The starting design is a 116-residue nanobody directed at a Lar family restriction alleviation protein from Enterobacterales.

Target sequence: MNSLTYLEWMKHLPKDDGSYSSCECPACGKKGLSYQYFGFDNGDIGWKVIWCETCKSGVKISRTKILEGASRLIDFQEQERFFETKPELKLIV

Starting nanobody: QVQLVESGGGLVRTGGSLRLSCAASGSGADIFWAKWYRQAPGLQREWIATIQESGKVTYASSVEGRFTGSRENEETVYLYLNNLEPEDTAVYYCEVKTLAYFRSYWGQGTQVTVSS

The predicted pose of the binder on its target:
Amino acid sequence: MNSLTYLEWMKHLPKDDGSYSSCECPACGKKGLSYQYFGFDNGDIGWKVIWCETCKSGVKISRTKILEGASRLIDFQEQERFFETKPELKLIV
Amino acid sequence: QVQLVESGGGLVRTGGSLRLSCAASGSGADIFWAKWYRQAPGLQREWIATIQESGKVTYASSVEGRFTGSRENEETVYLYLNNLEPEDTAVYYCEVKTLAYFRSYWGQGTQVTVSS
Repeated sequence: MNSLTYLEWMKHLPKDDGSYSSCECPACGKKGLSYQYFGFDNGDIGWKVIWCETCKSGVKISRTKILEGASRLIDFQEQERFFETKPELKLIV
Repeated sequence: QVQLVESGGGLVRTGGSLRLSCAASGSGADIFWAKWYRQAPGLQREWIATIQESGKVTYASSVEGRFTGSRENEETVYLYLNNLEPEDTAVYYCEVKTLAYFRSYWGQGTQVTVSS
């Protein structure tokens, strides 16, 4: 189902996060991508996951600036819980 | 699929040191966390350390101060065993949770034997 490569994901994503909810999933074509930032400790560099709410296909971006004011998960247990509550995610890493 | 290779075990004298390695390979081998366990003959498997995504490490009280975990990169973690005692003799296991499908993988274990 998720046969896309990392590069193919990057080609379909909008340049800013504000457009994800109206973006079509490159894997299934349905509208609606979600995202979540993750921090390493303190700082403005982290990583993020972007996924389709319909088919659960997604991608990890290992290094990104975290937008000012964006919600981010830094605590290890919160990060683990995020993924534990979403066992259906199929991430390209 | 992900494959784990554990290595670095061996025979050492009391007070000696070893470095254990746990390396993931294959598609989806990005480690979210790694945990080290050990199991001596006739005993239950014991958790000894957790290496988080950030590289932060937490330890069981039985090894704190003597063992040091570290993250080399997205695919490899280490466990440094210092000031080894005969009670540390065990098979040491690595469990890795990956981000792709958020699955756990186990290695086959590496033997550590500490002699007087």

Numbering is sequential along each chain and follows no antibody scheme. All structures and binding outcomes are computed, and none has been tested experimentally.

All three binder CDRs reach the target. In CDR1, Asp30 forms a salt bridge with target Lys60, while Phe32 and Trp33 lie against the target helix bearing Phe76, Gln79, Glu80 and Phe83. In CDR2, Gln52 meets target Phe76 and Glu53 meets target Trp47. In CDR3, Leu99 sits among target Trp47, Lys60 and Phe83, Tyr101 rests on target Lys90, and Phe102 covers target Glu80, Phe83 and Glu84.

## Candidate 1: Y101R

Y101R increases predicted affinity relative to the starting design and becomes the current lead. Binder Arg101 lies along target Lys90, as the tyrosine did. The contacts do not explain the gain, but an aromatic ring is evidently not required here.

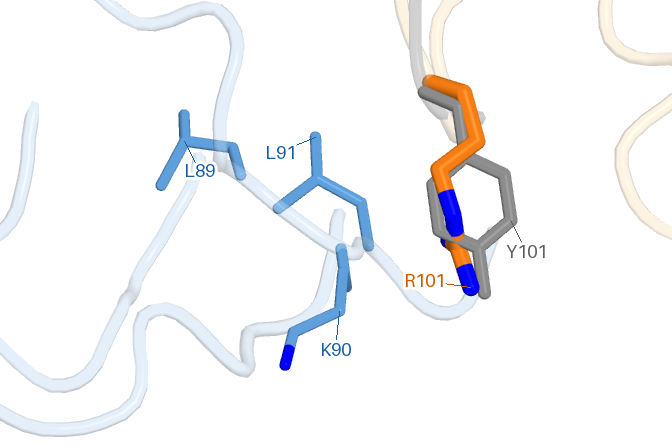
Y101R beside target Leu89, Lys90 and Leu91, with the old side chain gray, the new one orange and target residues blue. Throughout, dashed lines are the polar contacts of just the one model drawn; a bond that most other predictions lack is treated as absent in the text.

## Candidate 2: F32Y/A100R

F32Y/A100R greatly weakens predicted binding, and no reliable pose emerges. In the current lead, binder Phe32 contacts target Phe76, Gln79 and Glu80, and the backbone of Ala100 hydrogen-bonds to that of target Leu91. The added hydroxyl or the long, charged arginine may fit poorly, but their effects cannot be separated.

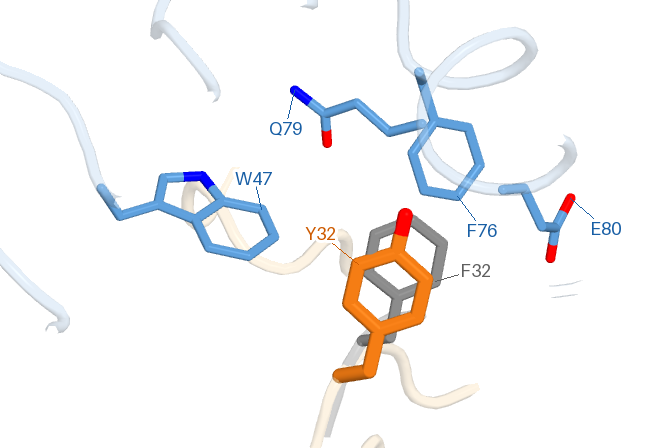
F32Y with target Trp47, Phe76, Gln79 and Glu80.

## Candidate 3: F102T

Judged against the current lead, the F102T variant's modelled hold is far looser, with no dependable placement on the target. Binder Phe102 spans target Glu80, Phe83 and Glu84. A small, branched threonine probably cannot cover that helical surface.

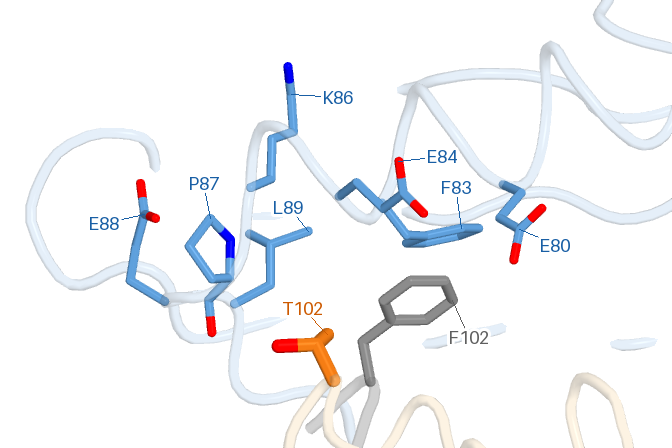
F102T with target Glu80, Phe83, Glu84 and Lys86 through Leu89.

## Candidate 4: R101G

Following R101G, the complex is predicted to be less stable. Binder Gly101 gives up the contact with target Lys90 and only grazes Pro87 and Leu89. Binder Glu53 gains a salt bridge to target Lys60, but Ala100 loses its backbone hydrogen bond to target Leu91. A side chain at 101 may both supply contact and steady the loop.

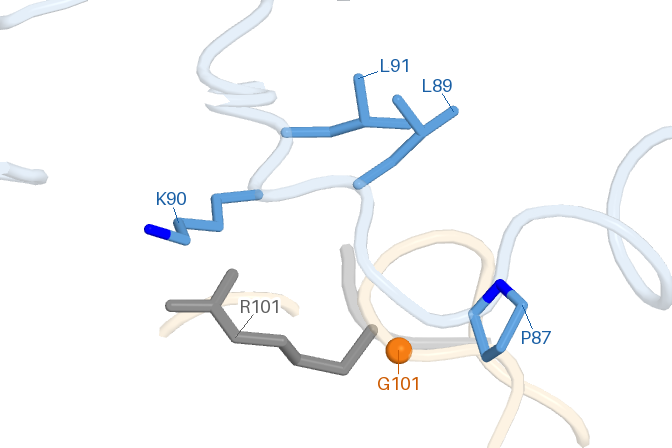
R101G with target Pro87, Leu89, Lys90 and Leu91.

## Candidate 5: L99R/R101Y

L99R/R101Y sharply decreases predicted affinity and leaves the binding pose uncertain. Because R101Y restores the original residue, this candidate is the starting design plus L99R, which points to position 99. Binder Leu99 nestles among target Trp47, Lys60 and Phe83, where arginine would plausibly bury a positive charge next to another.

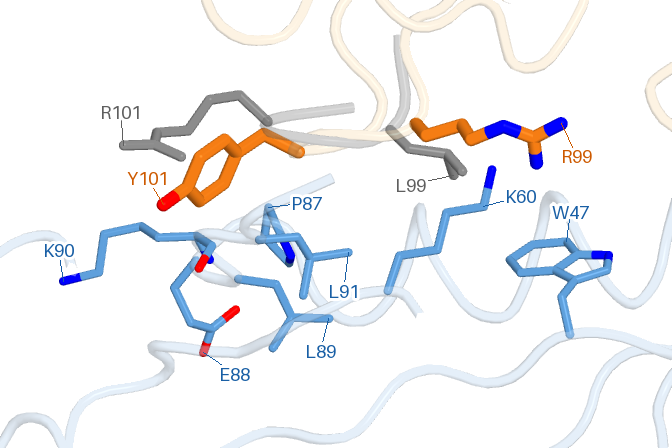
L99R/R101Y laid onto the earlier design's pose, with target Trp47, Lys60 and Pro87 through Leu91.

## Candidate 6: E53M

E53M strengthens predicted binding and joins Arg101 in the current lead. Binder residue 53 contacts target Trp47 both before and after. Methionine's flexible, nonpolar side chain likely suits the indole ring better than a carboxylate, which is costly to remove from water.

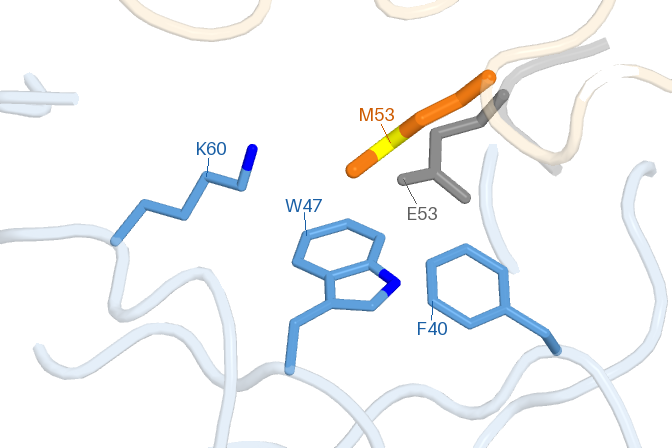
E53M with target Phe40, Trp47 and Lys60.

## Candidate 7: T98S/A100F

The T98S/A100F variant's computed hold is looser than the current lead's. Binder residue 98 has no persistent target contact in either form. Phe100 leans on target Lys90, replacing alanine's backbone hydrogen bond to target Leu91.

Elsewhere, binder Arg101 gains a backbone bond to target Leu89 and Phe32 reaches target Phe83, but Leu99 leaves target Trp47 and binder Arg71 approaches the like-charged target Lys60. The pattern suggests an unfavorable shift of the binder, though neither substitution is isolated.

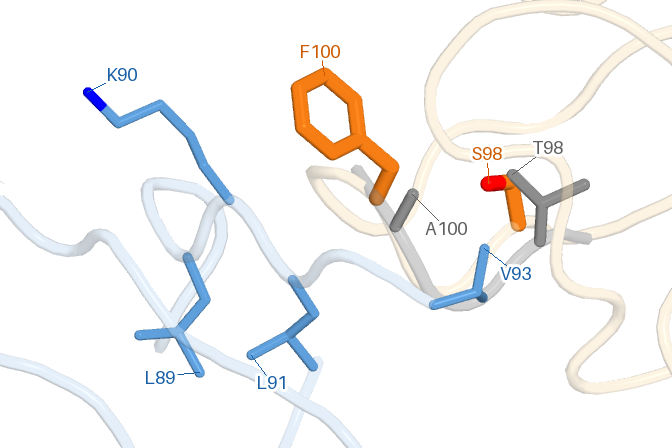
T98S/A100F with target Leu89, Lys90, Leu91 and Val93.

## Candidate 8: F102P

Following F102P, the modelled complex is much less stable. Binder Pro102 touches target Pro87 instead of Glu80, Phe83 and Glu84. Binder Ala100 also loses its bond to target Leu91, and Arg101 leaves target Lys90. Like threonine, proline lacks a broad ring to cover the helix, and its constrained backbone may distort CDR3.

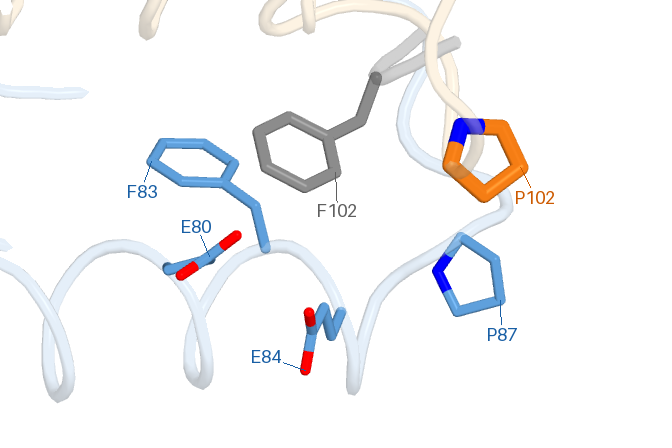
F102P with target Glu80, Phe83, Glu84 and Pro87.

## Candidate 9: L99R/R101L

With L99R/R101L, predicted affinity falls far below that of the current lead, and no credible pose is found. The contacts at stake are those of binder Leu99 with target Trp47, Lys60 and Phe83, and of Arg101 with target Lys90. The resemblance to candidate 5 implicates Arg99, although Leu101 is not assessed alone.

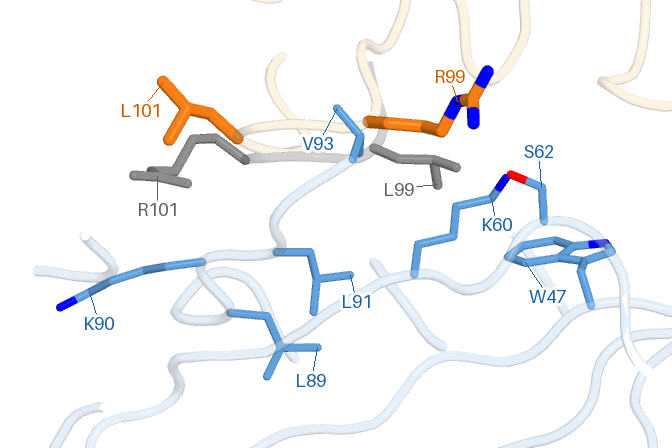
L99R/R101L with target Trp47, Lys60, Ser62, Leu89, Lys90, Leu91 and Val93.

## Candidate 10: A100V

A100V weakens predicted binding. Binder Val100 makes side-chain contact with target Leu91 and Val93, but the backbone hydrogen bond to Leu91 disappears, as it does with phenylalanine. A small residue seems to let the two backbones approach closely, which may be worth more than added nonpolar contact.

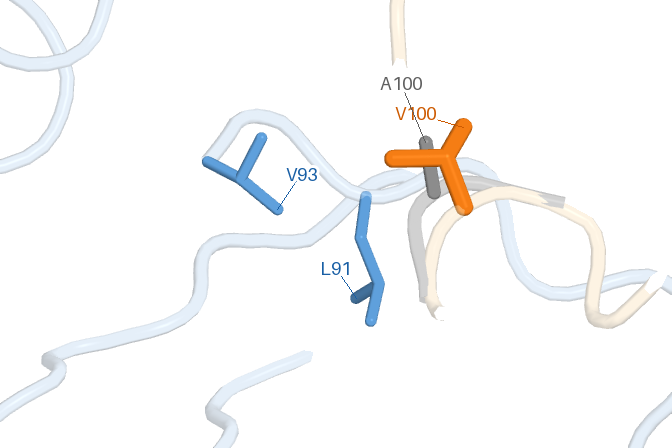
A100V with target Leu91 and Val93.

## Candidate 11: W33M/M53L

Against the current lead, the W33M/M53L variant is expected to hold the target more loosely. Binder Met33 still meets target Phe76 but lacks the indole NH that can hydrogen-bond to target Glu80. Leu53 stays on target Trp47, and binder Lys97 gains salt bridges to target Glu80 and Glu84. The lost hydrogen bond is a plausible cause, but the leucine may contribute.

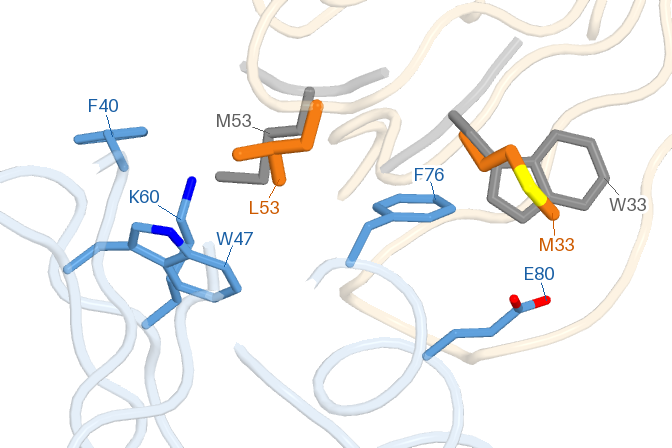
W33M/M53L with target Phe40, Trp47, Lys60, Phe76 and Glu80.

## Candidate 12: Q52R

Following Q52R, the complex is predicted to be about equally stable, and the current lead keeps Gln52. Both binder side chains rest against target Phe76. Arginine gains no salt bridge, so its charge appears to be tolerated without benefit.

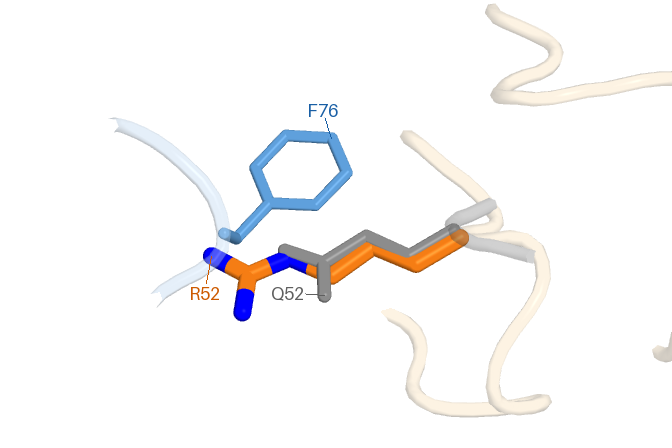
Q52R with target Phe76.

## Candidate 13: S54M

S54M markedly decreases predicted affinity. Binder Ser54 contacts target Phe40, and methionine extends to Trp47 as well. New contacts form between binder Phe32, Met53 and Leu99 and target Phe83, Lys60 and Leu91, respectively. However, Leu99 loses target Trp47 and Ala100 loses its backbone bond to target Leu91. The larger side chain may crowd Trp47 and displace CDR3.

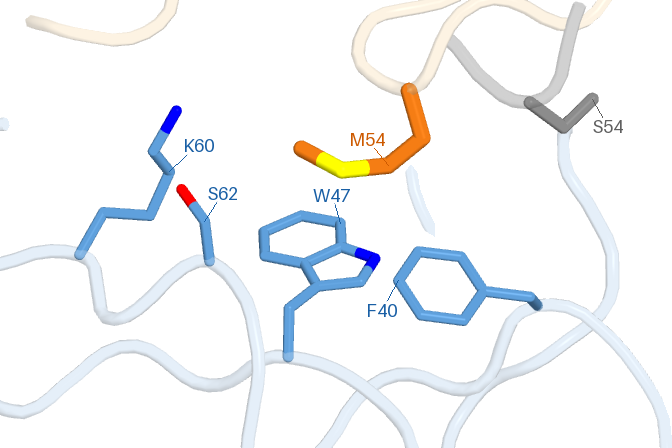
S54M with target Phe40, Trp47, Lys60 and Ser62.

## Candidate 14: F32P

F32P severely weakens predicted binding. Binder Pro32 makes no lasting contact, whereas phenylalanine lies against target Phe76, Gln79 and Glu80. Binder Trp33 touches target Glu80 but no longer hydrogen-bonds to it, and Phe102 loses that residue too. A new salt bridge from binder Lys35 to target Glu80 and a contact from Thr50 to target Phe76 do not compensate. Proline probably both removes an aromatic anchor and reshapes CDR1.

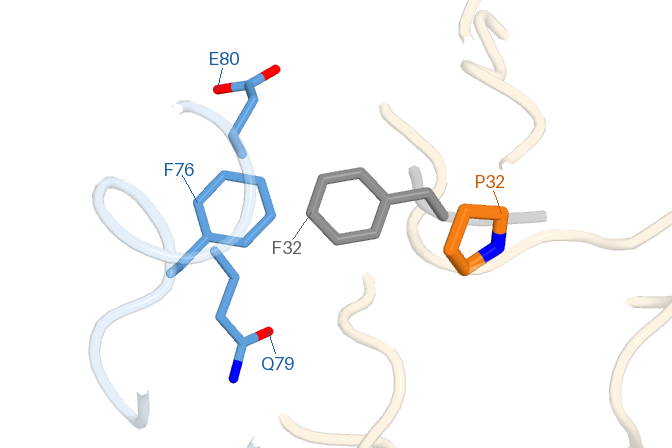
F32P with target Phe76, Gln79 and Glu80.

## Candidate 15: R101I/F102Y

The R101I/F102Y variant has a firmer predicted hold and becomes the current lead. Binder Ile101 maintains the contact with target Lys90, while Tyr102 keeps target Phe83 and Glu84 but not Glu80. Binder Phe32 now also reaches target Trp47 and Phe83, and Met53 reaches target Lys60. Isoleucine may suit the lysine's aliphatic stem while tyrosine preserves the aromatic cover, but neither can be credited alone.

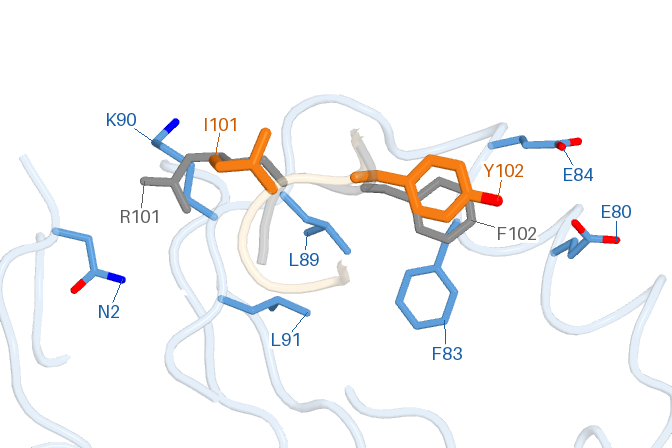
R101I/F102Y with target Asn2, Glu80, Phe83, Glu84, Leu89, Lys90 and Leu91.

## Candidate 16: G28N/Q52N

Following G28N/Q52N, the computed complex is less stable, so the current lead stands. Binder Asn28 makes fuller contact with target Val93 than glycine does, and Asn52 remains against target Phe76. These contacts do not account for the decline, which could stem from either substitution.

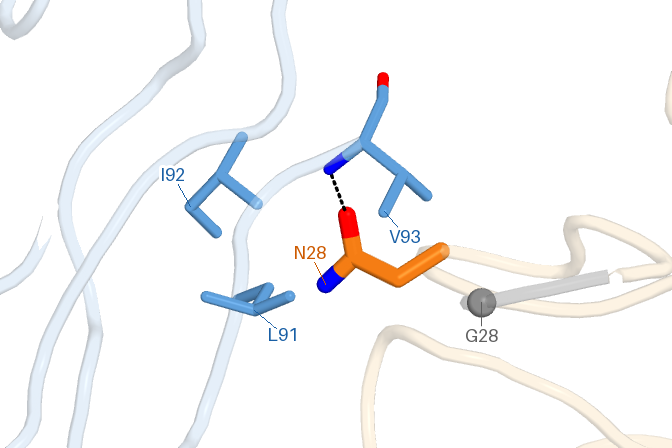
G28N with target Leu91, Ile92 and Val93.

## The final design and the target's preferences

The best design is candidate 15, which carries E53M/Y101I/F102Y relative to the start. Its predicted binding is far stronger than the starting design's, and its interface is modelled with confidence.

Final nanobody: QVQLVESGGGLVRTGGSLRLSCAASGSGADIFWAKWYRQAPGLQREWIATIQMSGKVTYASSVEGRFTGSRENEETVYLYLNNLEPEDTAVYYCEVKTLAIYRSYWGQGTQVTVSS

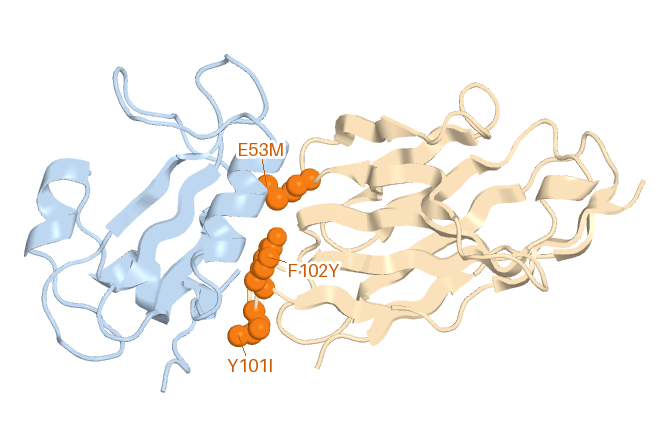
The final complex, with the target pale blue, the binder pale orange and side chains that differ from the start as orange spheres.

The predictions favor a binder that covers target Trp47, Phe76 and Phe83 with nonpolar and aromatic side chains. Binder positions 32, 99 and 102 appear central, with phenylalanine at 32, leucine at 99 and an aromatic ring at 102. Methionine is preferred to glutamate at 53, and position 101 benefits from a side chain that can lie along target Lys90, such as arginine or, alongside Tyr102, isoleucine. Position 52 accepts glutamine or arginine.

The best design also retains the salt bridge from binder Asp30 to target Lys60, the hydrogen bond from Trp33 to target Glu80, and the backbone pairing of Ala100 with target Leu91. The predictions favor keeping binder positions 54 and 100 small, and they disfavor arginine at 99, proline at 32, threonine or proline at 102, and glycine at 101. Salt bridges gained elsewhere do not make up for disturbing these core contacts in any modelled candidate.